The starting design is a 65-residue helical minibinder, modelled against a bacterial BMP family ABC transporter substrate-binding protein.

Target: MRPEHIRRAEPPTDTGLLNLPSPSCLERTVMHSVKGHGRSWRTRCVVALLCVAAVGACGEDMDEPSSALRAALLTSGPVSDAGWYAGAYDGLLLIEDSMDASVSHQQTATPAEYDEAFIAYASAGYDIIFAHGNEYQDAAIRAGEQFPDVRIIVSGGGRVSENVVPLIFRLEEGTYLAGMAAAYMTESRIVGMVGGVAIPPAEGAFRAFEAGVRAVDPGIEVLEVFTGDWDDVAAAKEATVAQLSQGADVIIHNLDAASFAVFQAVREVVDDGRVAYAIGMNGDQNAVAPDVILGSAVIRIPEAFLSTARRWQAEGVGGAPIYANTEQDVIDFVFNPELIDRVPAEAIERVAATKSAIREGEVDLPRVIVVEGEVEGR

Starting design: SDIADARIAFILSISSGAPGRALAEYMLEDGFITPEQVADFLRRNPDRLERAAPELREFLEQFLQ

The binder's first helix rests I3, A6, R7 and F10 against target A287, V288 and P290, and the following loop reaches target D256 and A257. Binder L23, Y26, M27 and F32 gather around target F260, while binder R51 forms a salt bridge with target D90. All structures and binding changes here are computed, not measured.

## Design 1

The mutations are L to N at position 23, which touches target F260, and N to D at position 45, which has no steady contact. Predicted affinity decreases, and no reliable pose emerges. A polar amide probably suits the aromatic ring less well than leucine.

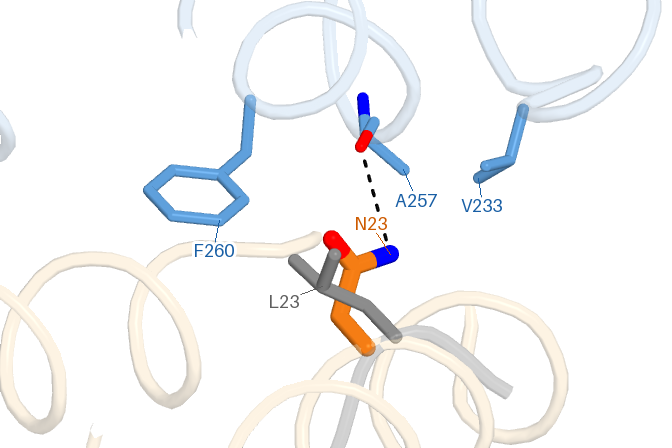
L to N at position 23 near target V233, A257 and F260, with the old side chain gray, the new orange and the target blue. Only one of the repeated predictions is pictured each time, with dashes for its possible hydrogen bonds; the description keeps to bonds found in a majority of the models.

## Design 2

This design has S to F at position 13, which grazes target D81, A82 and G83, and I to F at position 14, which lies against target D256 and A257. It ranks lower, with an uncertain placement. Adjacent rings may crowd this stretch.

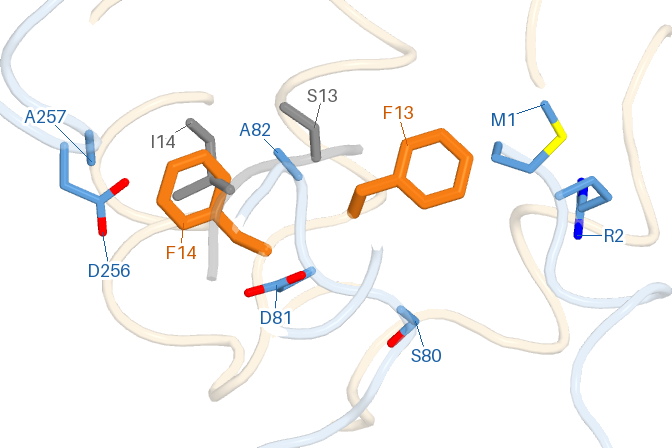
Phenylalanines at 13 and 14, with target D81, A82, D256 and A257.

## Design 3

Next come S to W at position 16, lightly touching target D231, and M to W at position 27, against target F260. The modelled interaction gets weaker. Without a dependable pose, excess bulk is only a guess at the cause.

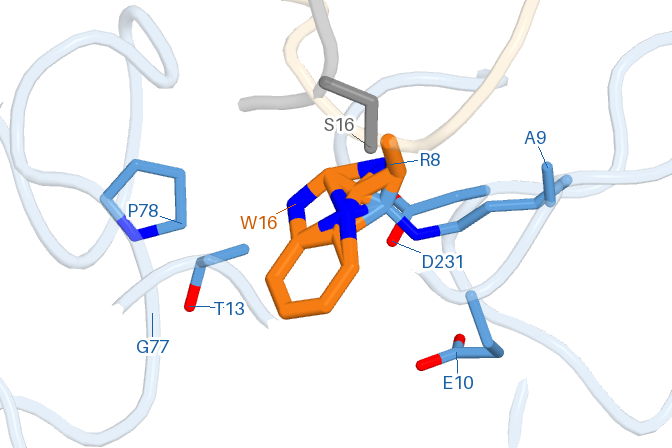
S to W at position 16, with target P78 and D231.

## Design 4

I to M at position 14, beside target D256 and A257, accompanies R to K at position 44, outside the interface. A weaker binder is expected, and its pose is unresolved. Flexible methionine may fit less snugly than branched isoleucine.

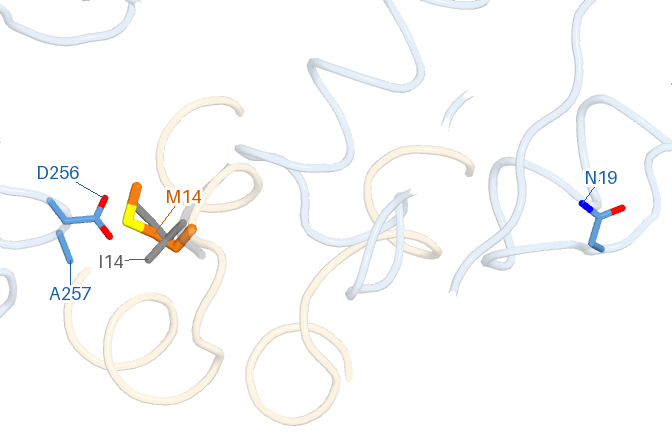
I to M at position 14, with target D256 and A257.

## Design 5

Here I to A at position 14 shortens the side chain touching target D256 and A257, and P to V at position 19 alters the one touching target D231. Predicted affinity decreases, with no trustworthy pose. Alanine may leave a gap, though valine could also be responsible.

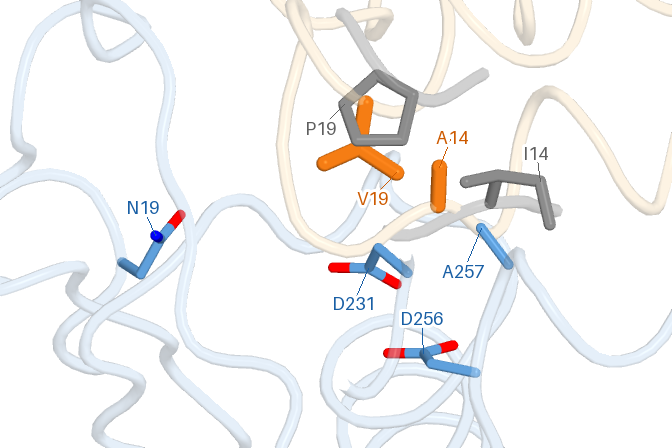
Alanine 14 and valine 19, with target D231, D256 and A257.

## Design 6

P to A at position 19, against target D231, is paired with R to Q at position 48, which lacks a steady contact. The modelled interaction gets stronger, making this the working design. The binder shifts, A19 still touches target D231, and Q48 has no partner. Alanine may suit the second helix better, but the contacts don't explain the gain.

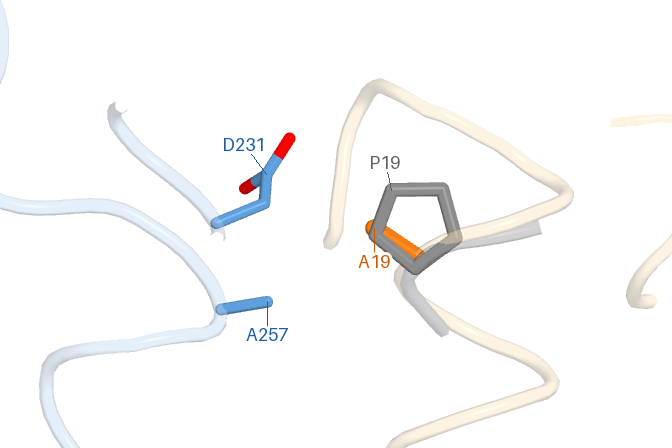
P to A at position 19, with target D231 and A257.

## Design 7

The mutations are I to N at position 14, on target D256 and A257, and E to Y at position 50, which brushes target S80. The design ranks lower and cannot be placed with confidence. Losing nonpolar contact with target A257 is a plausible cause.

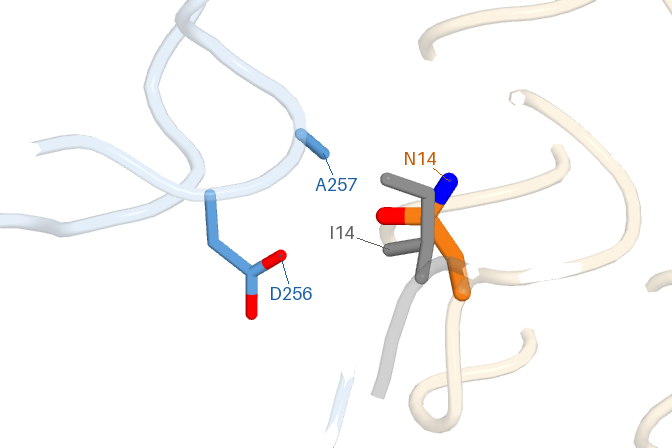
I to N at position 14, with target D256 and A257.

## Design 8

L to V at position 12, just touching target A82, comes with R to E at position 51, the partner of target D90. The pair is predicted to destabilize the complex. In a shifted pose, binder R7 reaches target F260, V12 still grazes target A82, and E51 only skims target S80 and A82. The charge reversal removes the salt bridge and may repel target D90.

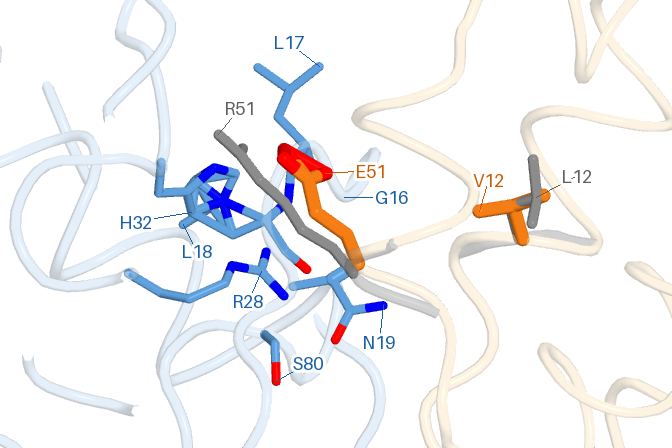
Glutamate 51 and valine 12 near target N19, R28 and S80, with the old binder laid onto the new pose.

## Design 9

L to A at position 23 trims a contact with target F260, and R to F at position 51 replaces the partner of target D90. Predicted affinity decreases, and the pose is uncertain. Lost packing, lost charge pairing or both could account for it.

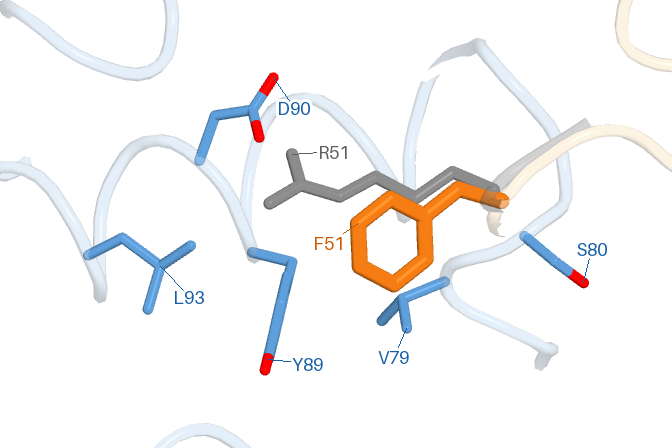
R to F at position 51, laid onto the earlier pose near target Y89 and D90.

## Design 10

This design combines I to N at position 14, by target D256 and A257, with L to K at position 23, by target F260. The modelled interaction gets much weaker, with no credible pose. Both mutations put polar groups at hydrophobic contacts, where shedding water is probably costly.

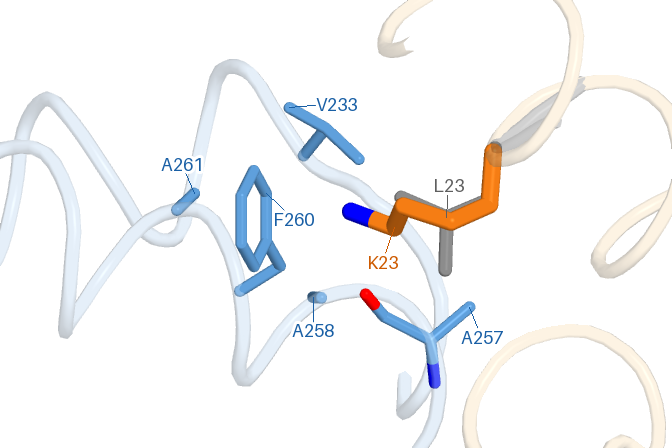
L to K at position 23, laid onto the earlier pose near target A257 and F260.

## Design 11

F to M at position 10, against target V288, joins S to Y at position 15, whose backbone hydrogen-bonds to target D256. Predicted affinity is essentially unchanged. The binder shifts, M10 touches target S259, F260 and V288, and Y15 keeps the hydrogen bond, plausibly because that bond needs no particular side chain.

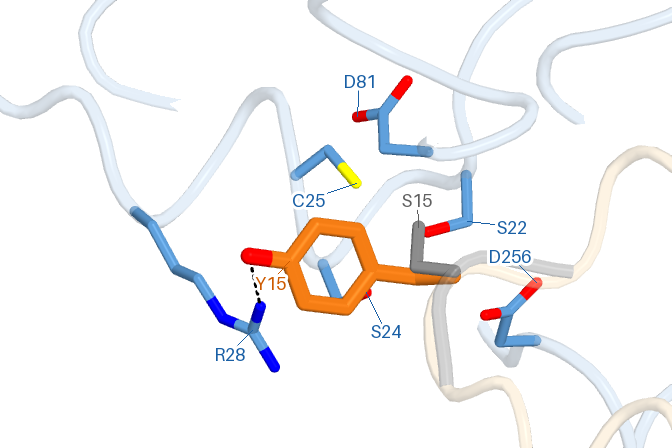
S to Y at position 15 near target D81 and D256, with the old binder laid onto the new pose.

## Design 12

The mutations are L to F at position 12, grazing target A82; S to L at position 15, backbone-bonded to target D256; and A to Q at position 53, backbone-bonded to target S80. This is expected to be a stronger binder and becomes the working design.

After a shift, F12 brushes target D81 and L15 keeps its bond, while Q53 loses contact and the R51 salt bridge disappears. Binder R7 gains target F260, and binder L23 gains target A257. That packing may outweigh the lost polar contacts, though no single mutation can be credited.

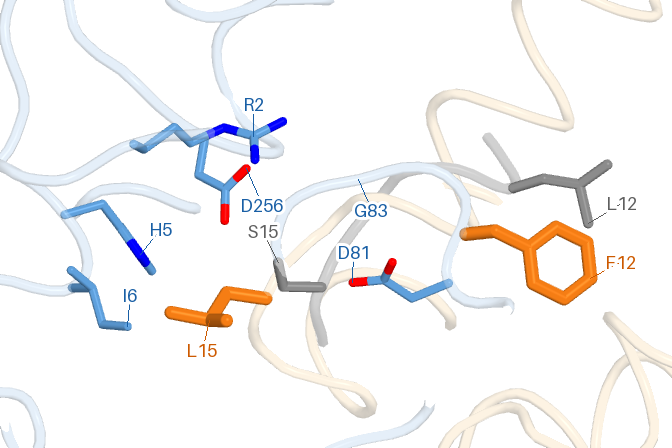
Leucine 15 and phenylalanine 12, with target D81, G83 and D256.

## Design 13

I to V at position 3 shortens the residue on target P290, and I to V at position 14 does likewise at target D256 and A257. Predicted affinity increases, so both carry forward. V3 keeps its contact, and V14 retains only target A257. Valine stays branched and nonpolar, unlike the other replacements at 14, and may fit more comfortably, although position 3 could also contribute.

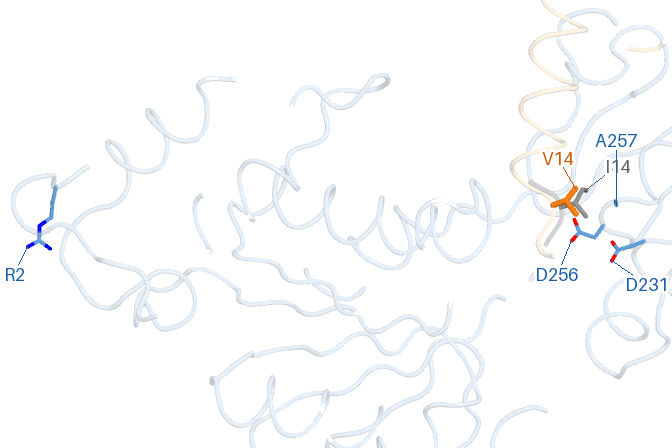
I to V at position 14, with target D256 and A257.

## Design 14

Y to F at position 26, now touching target V233 and F260, comes with M to T at position 27, also on target F260. The design ranks far lower, and no convincing pose remains. Threonine may be too short and polar for the ring, or the tyrosine hydroxyl may matter.

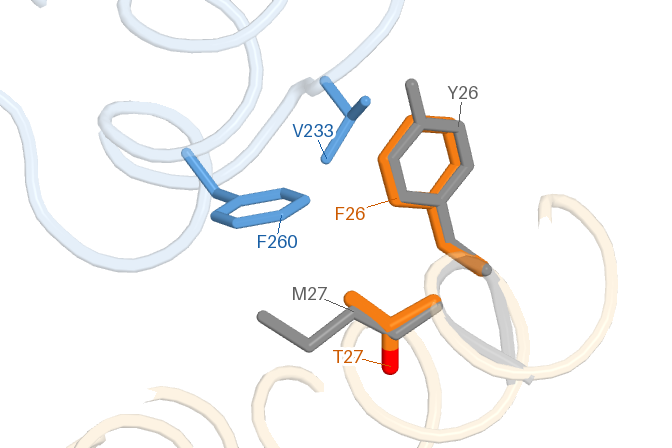
Phenylalanine 26 and threonine 27, laid onto the earlier pose near target V233 and F260.

## Design 15

Neither F to Y at position 41 nor D to E at position 47 replaces a steady target contact. The modelled interaction gets much stronger, and this becomes the working design.

Y41 stays clear of the target and E47 merely grazes target S80, but the pose shifts. Binder S13 forms a backbone hydrogen bond with target D81, binder L15 meets target W84, and binder Q48 hydrogen-bonds to the backbone of target S80. The benefit seems indirect, perhaps from a change in how the helices sit.

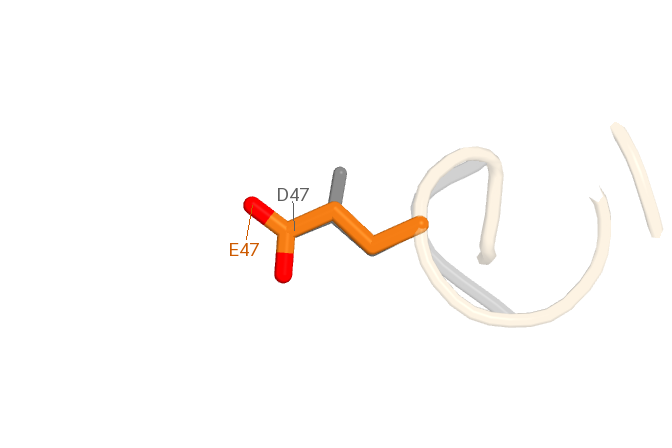
D to E at position 47, with the old binder laid onto the new pose and no target residue close enough to draw.

## Design 16

L to V at position 42 and Q to L at position 62 both lie outside the interface. The ranking stays about level, and the working design stands. Neither new residue makes a steady target contact, which probably explains the result.

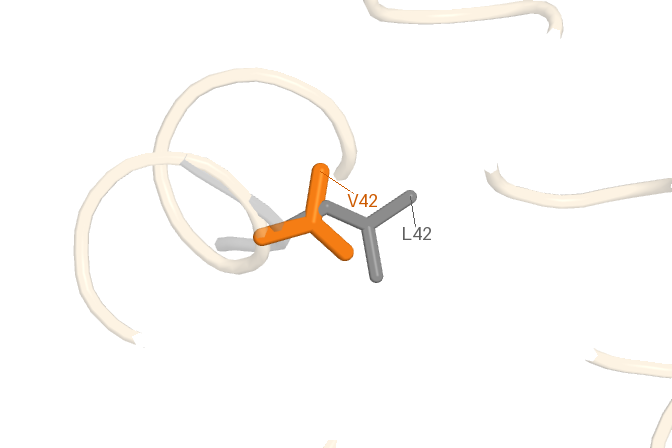
L to V at position 42, with no target residue close enough to draw.

## The final design and the target's preferences

Design 15 is the best overall, with the mutations from designs 6, 12 and 13 carried into it. It ranks far above the start and has a confidently predicted interface.

Final design: SDVADARIAFIFSVLSGAAGRALAEYMLEDGFITPEQVADYLRRNPEQLERAQPELREFLEQFLQ

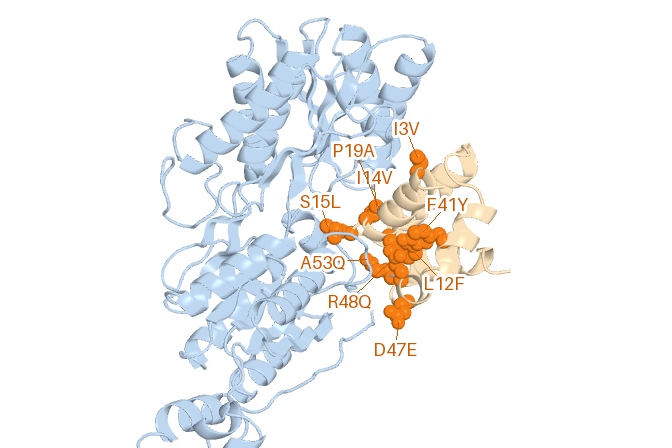
The final complex, with the target pale blue, the binder pale orange and mutated side chains as orange spheres.

The predictions favor a hydrophobic cluster around target F260, made of binder L23, Y26, M27 and F32, with R7 alongside. Small nonpolar residues at binder positions 3 and 6 cover target P290, A287 and V288. Binder position 14 appears to suit a compact, branched side chain against target A257, with alanine at 19 beside target D231 and leucine at 15 against target W84. Hydrogen bonds involving the backbone link binder 13, 15 and 48 to target D81, D256 and S80, while the salt bridge to target D90 appears dispensable.

Although mutations always came in combination, the predictions argue against polar or very small residues at binder positions 14 and 23, a ring or methionine at 14, and tryptophan or threonine at 27.